Designing a minibinder against a CheW-like domain-containing protein

How does a helical binder grip a surface made mostly of beta strands? This site on a CheW-like domain-containing protein from unclassified Nitrospinota mixes hydrophobic side chains with charged groups and exposed backbone. A binder has to cover the greasy parts without leaving buried polar groups short of partners.

Target sequence: MNLIVFLLENARYSLDVKNVEEIIPLPYITPLANLPSFIRGIINLRGAAVPVVDLRKRIGLKSKSDELNDTVIIVNFHDTITGLIVDRVLYVIDVYEDQFIPPPEMLNGIDVKYMYAAVQVDKQLTVVLNLDNILTLKEREELLGLDVCHADIG

Starting minibinder, 91 residues: SREEERRREIMRELREALREYFEWLRREFDSPKVDEVEREFARILEGGETLEIYHVRLALLLKKYGLDSKEALKRLNEMFFKLIRKEEEEQ

Folding the sequences together gives this model.
Amino acid sequence: MNLIVFLLENARYSLDVKNVEEIIPLPYITPLANLPSFIRGIINLRGAAVPVVDLRKRIGLKSKSDELNDTVIIVNFHDTITGLIVDRVLYVIDVYEDQFIPPPEMLNGIDVKYMYAAVQVDKQLTVVLNLDNILTLKEREELLGLDVCHADIG
Amino acid sequence: SREEERRREIMRELREALREYFEWLRREFDSPKVDEVEREFARILEGGETLEIYHVRLALLLKKYGLDSKEALKRLNEMFFKLIRKEEEEQ
């Protein structure tokens, strides 16, 4: 399994690379009304409207860090293209699932449902996020409806 | 300016390592897709990104073209980790 490793609030998190399409610098985000706070709005990715998730807000981090080196990880998960805003990407690492350990019960107050596993890389603990709980089926369906609506308006 | 000279040295080493890496990749896959990845990544290198960003972008580019075998990613990771460590040691 290959993991893309990134920072949120000075802690290391990761996602399976199989779901990652590309990374881009954080572009201008067009805000949308009447969405959960963790949905920042939409971005223009080569002419397509792509919704973006503030991953810190999604998993319950409350830090006020305002560093502007944010990166968007473009994921394709169950045929839904979504951007995930992270503080900084670090690298890709190959790990075996037998290296996975249970995620820590207490990590900055984050609900364990967002964690699939943990793995130790280079003497640092990296949390593998559970993308199914980051982008639920209902949320993906709602985001798909937004994409269709904006395409018809143009 | 020592930082600028160091950056130039690191980038020269990266380009040399990439040449060797793509030569190995061409032998391993024997596919014109390797040349496509090399050309596309050469344009990415013009962007002035960090070594970490280059590492991730090349890994994703290999995935895009179906060249992301276990050995291809292992060699990629070893190349970038060596250079990242070298850059950190000189600070």

Every structure here is computed, and each effect reflects how a predicted interface is rated, with nothing measured in the laboratory.

The binder meets the target with its third and fourth helices. Each candidate is made from the best design so far, the incumbent, and compared with it. All substitutions are in the binder.

1. What does R57->W do in helix 3? It is predicted to be severely damaging. Arginine lies against target I23 and hydrogen bonds to its backbone, whereas the tryptophan candidate cannot be placed reliably on the target. The broad, rigid ring may be too bulky for this spot. The starting design remains the incumbent.

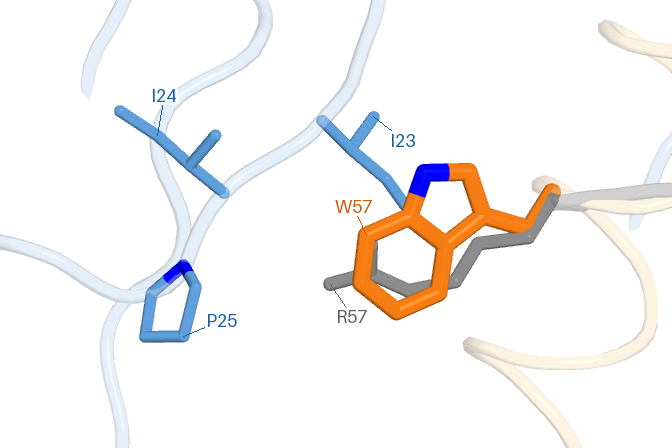
R57->W beside target I23, I24 and P25, with the old side chain in gray, the new one in orange and target residues in blue. The close-ups each come from a single predicted structure, whose polar contacts are dashed; some don't hold up in repeat predictions, and the text doesn't count them.

2. How does I53->A fare, a turn earlier in the same helix? This candidate is a better predicted binder and becomes the incumbent. Isoleucine rests on target I23, while alanine only grazes I23 and V89. Elsewhere, binder K70 gains a salt bridge to target D94, and binder L73 eases away from target N2. The smaller side chain may let the helices settle differently, with a benefit well away from the substitution.

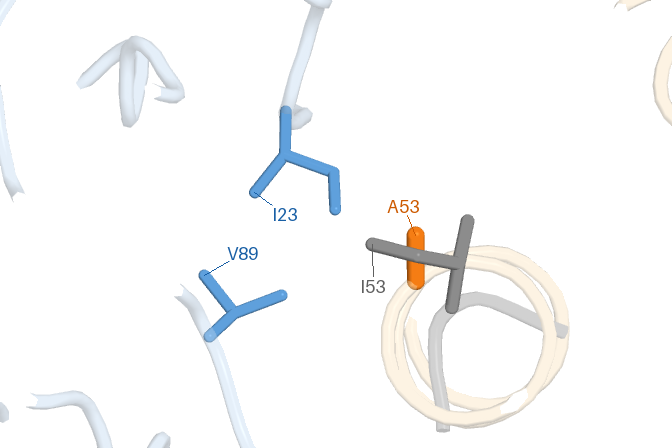
I53->A with target I23 and V89.

3. What comes of L73->I in helix 4? The substitution is predicted to be tolerated, with no clear gain, so the incumbent keeps leucine. Leucine just brushes target N2, and isoleucine brushes N2 and D94. Neither isomer packs firmly in this setting, which may be why moving the branch matters so little.

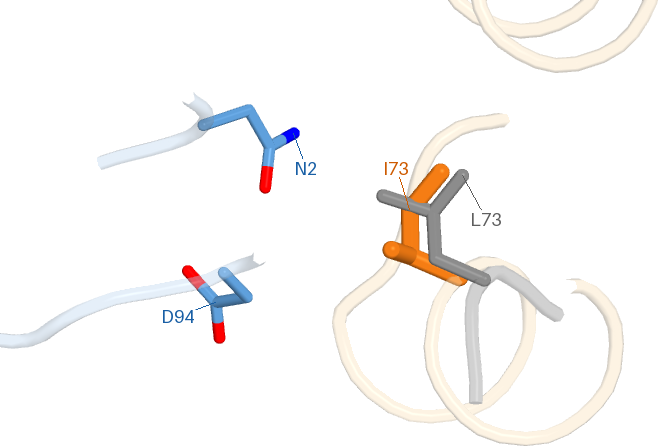
L73->I with target N2 and D94.

4. What is the effect of K70->S, also in helix 4? It gives a poorer predicted binder and is dropped. Lysine forms a salt bridge with target D94 and both hydrogen bonds to and lies against target Y96. Serine keeps only a glancing contact with D94. Length and positive charge probably both help in engaging this acidic and aromatic pair.

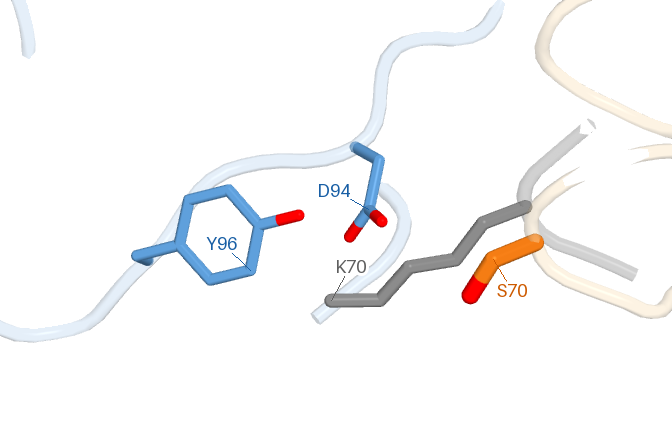
K70->S with target D94 and Y96.

5. How does the design respond to F81->L, further along helix 4? The change is predicted to be damaging, and phenylalanine stays. Its ring leans on target Y91, while leucine finds no lasting contact with the target. Hydrophobic character alone seems insufficient without the ring's reach and flat face.

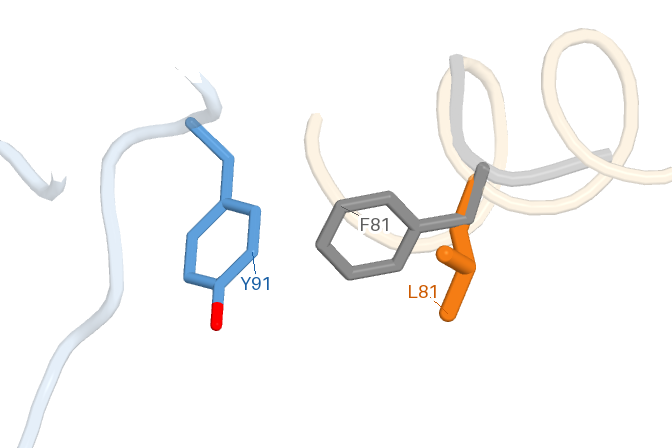
F81->L with target Y91.

6. What happens with V56->F in helix 3? The result is a far poorer predicted binder, so valine is retained. Valine nestles among target I4, I23, V89, Y91 and V92, at the hydrophobic center of the site. With phenylalanine, no dependable bound arrangement emerges. A likely reason is that valine already fills the space, and a ring would push the helix away.

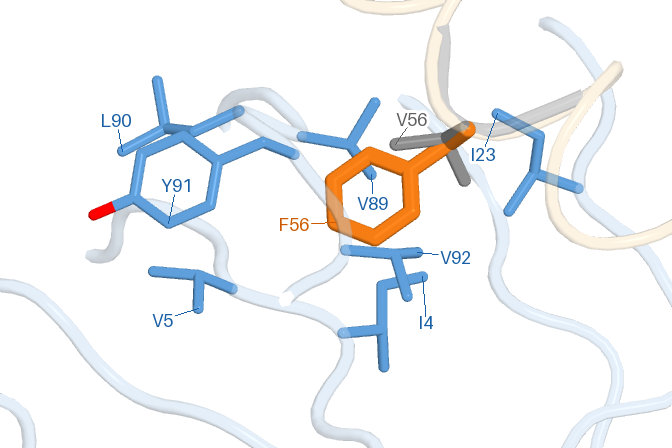
V56->F laid onto the earlier design's pose, with target I4, I23, V89, Y91 and V92 among the residues drawn.

7. Where does E52->D leave the design? It is predicted to be damaging and is not kept. From helix 3, glutamate makes a salt bridge with target R88 and packs against target L90. Aspartate, one methylene shorter, preserves the salt bridge but loses the packing. This suggests that the carbon stem of the side chain contributes along with its charge.

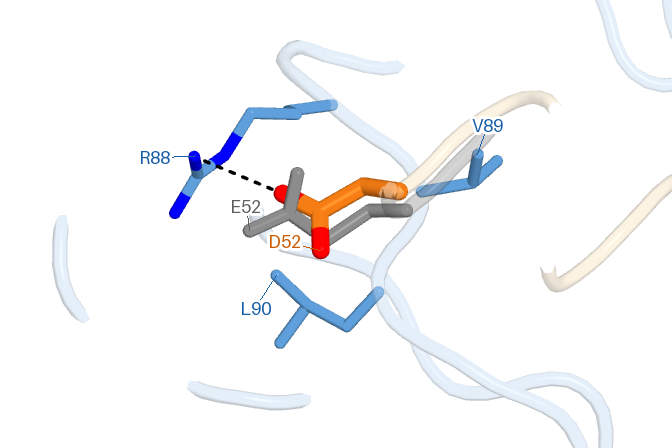
E52->D with target R88, V89 and L90.

8. What follows from L60->V in helix 3? This candidate is a much poorer predicted binder, and the incumbent stands. Leucine sits against target V20 and E22, whereas valine contacts V20 and I23. The salt bridge between binder K70 and target D94 also disappears. A shorter side chain here may shift how the whole binder sits.

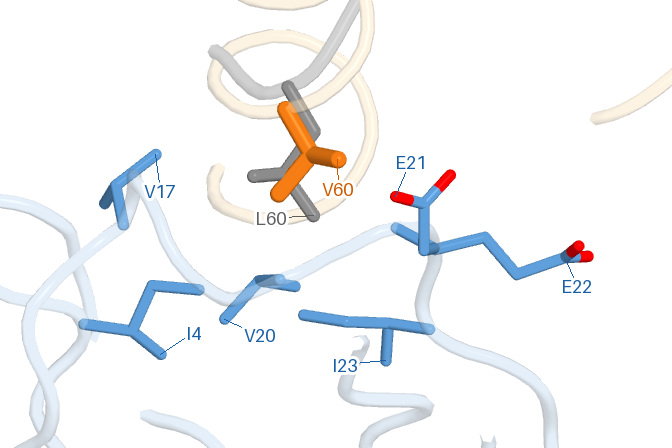
L60->V with nearby target residues, including V20, E22 and I23.

9. How does N77->Y in helix 4 turn out? It is predicted to be highly advantageous and joins I53->A in the new incumbent. Asparagine hydrogen bonds to the backbone of target V92. Tyrosine instead lies across target Y91 and I93 and hydrogen bonds to target D122. Binder H55 now packs against target V92 and bonds to its backbone, and binder L73 regains target N2, although binder F81 leaves target Y91. The gain plausibly comes from covering more hydrophobic surface while the strand's backbone still has a polar partner.

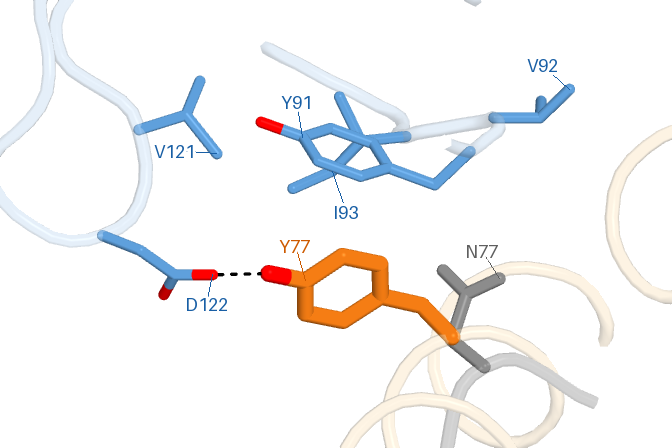
N77->Y with target Y91, V92, I93, V121 and D122.

10. What does K74->N change in helix 4? Predicted binding is about the same, and the substitution is not carried forward. Lysine has no persistent contact with the target, and asparagine only skims target D94. The position appears too peripheral for this exchange to matter.

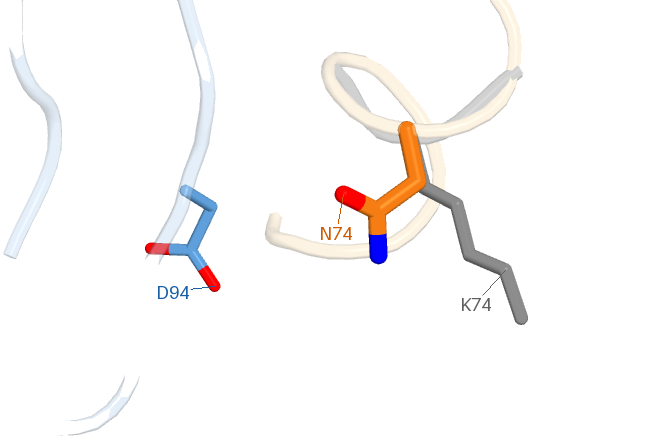
K74->N with target D94.

11. What is the result of H55->S in helix 3? The candidate is a poorer predicted binder, so histidine remains. Histidine fits against target Y91 and V92 and hydrogen bonds to the V92 backbone. Serine makes only faint contact with target L90 and Y91. Although it can form hydrogen bonds, it is probably too short to replace either the bond or the packing.

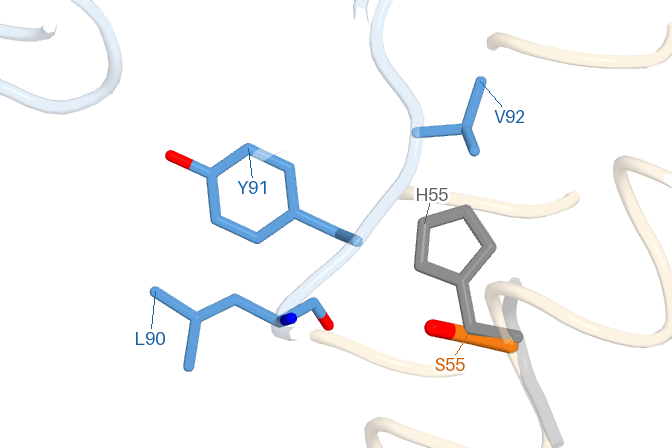
H55->S with target L90, Y91 and V92.

12. How does L60->A compare with the incumbent? It is predicted to be severely damaging and is discarded. Leucine covers target V20 and E22, but the alanine candidate has no trustworthy placement from which to read contacts. Taken with the valine result, this suggests that the position needs leucine's reach to span the gap to the target.

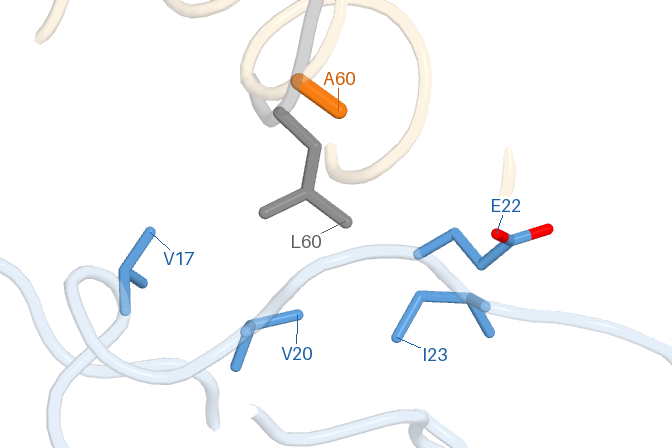
L60->A with target V17, V20, E22 and I23.

13. What about R57->N? This substitution is predicted to be tolerated, and the incumbent is unchanged. Asparagine still rests on target I23 but lacks arginine's hydrogen bond to that residue's backbone. Both the bond and the positive charge therefore look dispensable, which supports bulk or shape as the trouble with tryptophan.

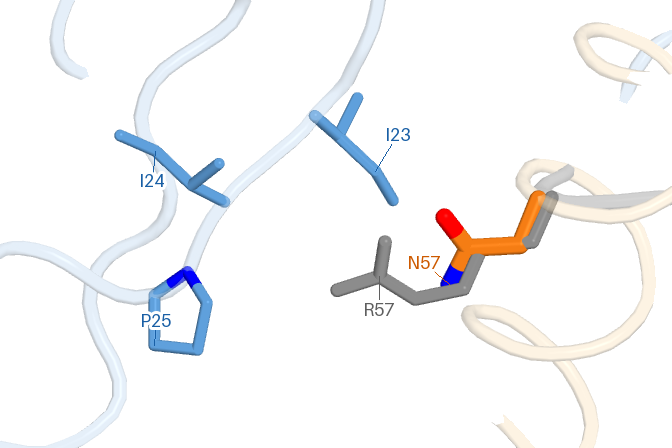
R57->N with target I23, I24 and P25.

14. What does L73->I do in the present incumbent? Here it is predicted to be advantageous, and it is carried forward. Leucine packs only against target N2, while isoleucine engages N2, I93 and D94. The sole sequence difference from the earlier, neutral attempt is N77->Y. The tyrosine, one helical turn away, may position helix 4 so that isoleucine's branch can meet the strand.

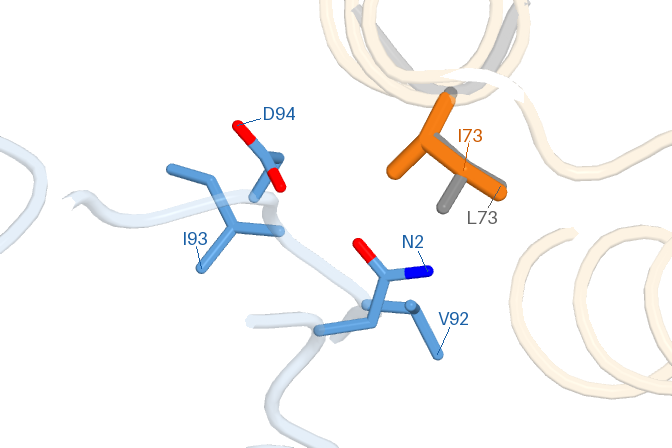
L73->I with target N2, V92, I93 and D94.

15. How does H55->Y fare? It yields a far poorer predicted binder and is set aside. Histidine combines packing on target Y91 and V92 with a backbone hydrogen bond, but the tyrosine candidate's position on the target is too uncertain to interpret. Since serine also does poorly, the site seems to suit a compact ring with a well-placed nitrogen.

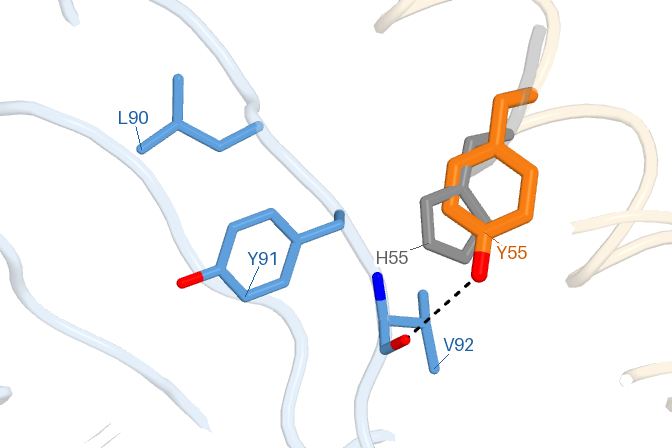
H55->Y with target L90, Y91 and V92.

The best design overall is candidate 14, which carries I53->A/L73->I/N77->Y and is a far better predicted binder than the start, with a confidently modelled interface.

Its sequence: SREEERRREIMRELREALREYFEWLRREFDSPKVDEVEREFARILEGGETLEAYHVRLALLLKKYGLDSKEAIKRLYEMFFKLIRKEEEEQ

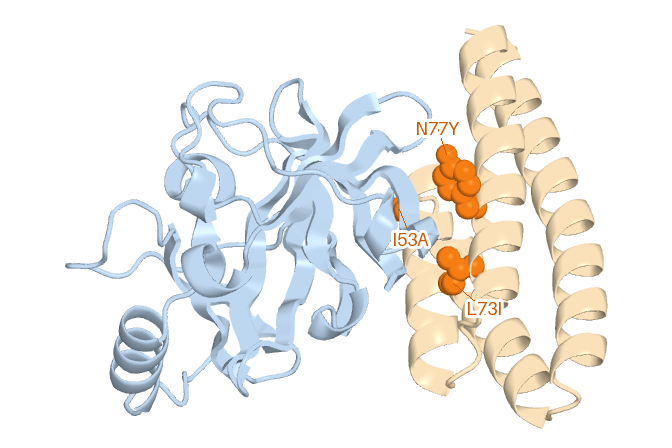
The whole final complex, with the target in pale blue, the binder in pale orange and the side chains that differ from the start as orange spheres.

What does this target want from a binder? On helix 3, the predictions favor closely sized hydrophobic side chains: valine at 56 in the patch around target I4, I23 and V92, and leucine at 60 against target V20 and E22. Around these they favor histidine at 55 for the target V92 backbone, glutamate at 52 for target R88 and L90, and a small alanine at 53. Binder A59 and K63 also contact the target, but no candidate tests them.

On helix 4, the predictions favor tyrosine at 77 over target Y91 and I93, with isoleucine at 73 once that tyrosine is present, and lysine at 70 for target D94 and Y96. Phenylalanine is preferred to leucine at 81, though that comparison precedes N77->Y and the ring ends up against target D122. Positions 57 and 74 both accept asparagine. The predictions argue against large rings at 55, 56 and 57, and against shortening the side chains at 52, 55, 60 and 70, even when charge or hydrophobic character is preserved.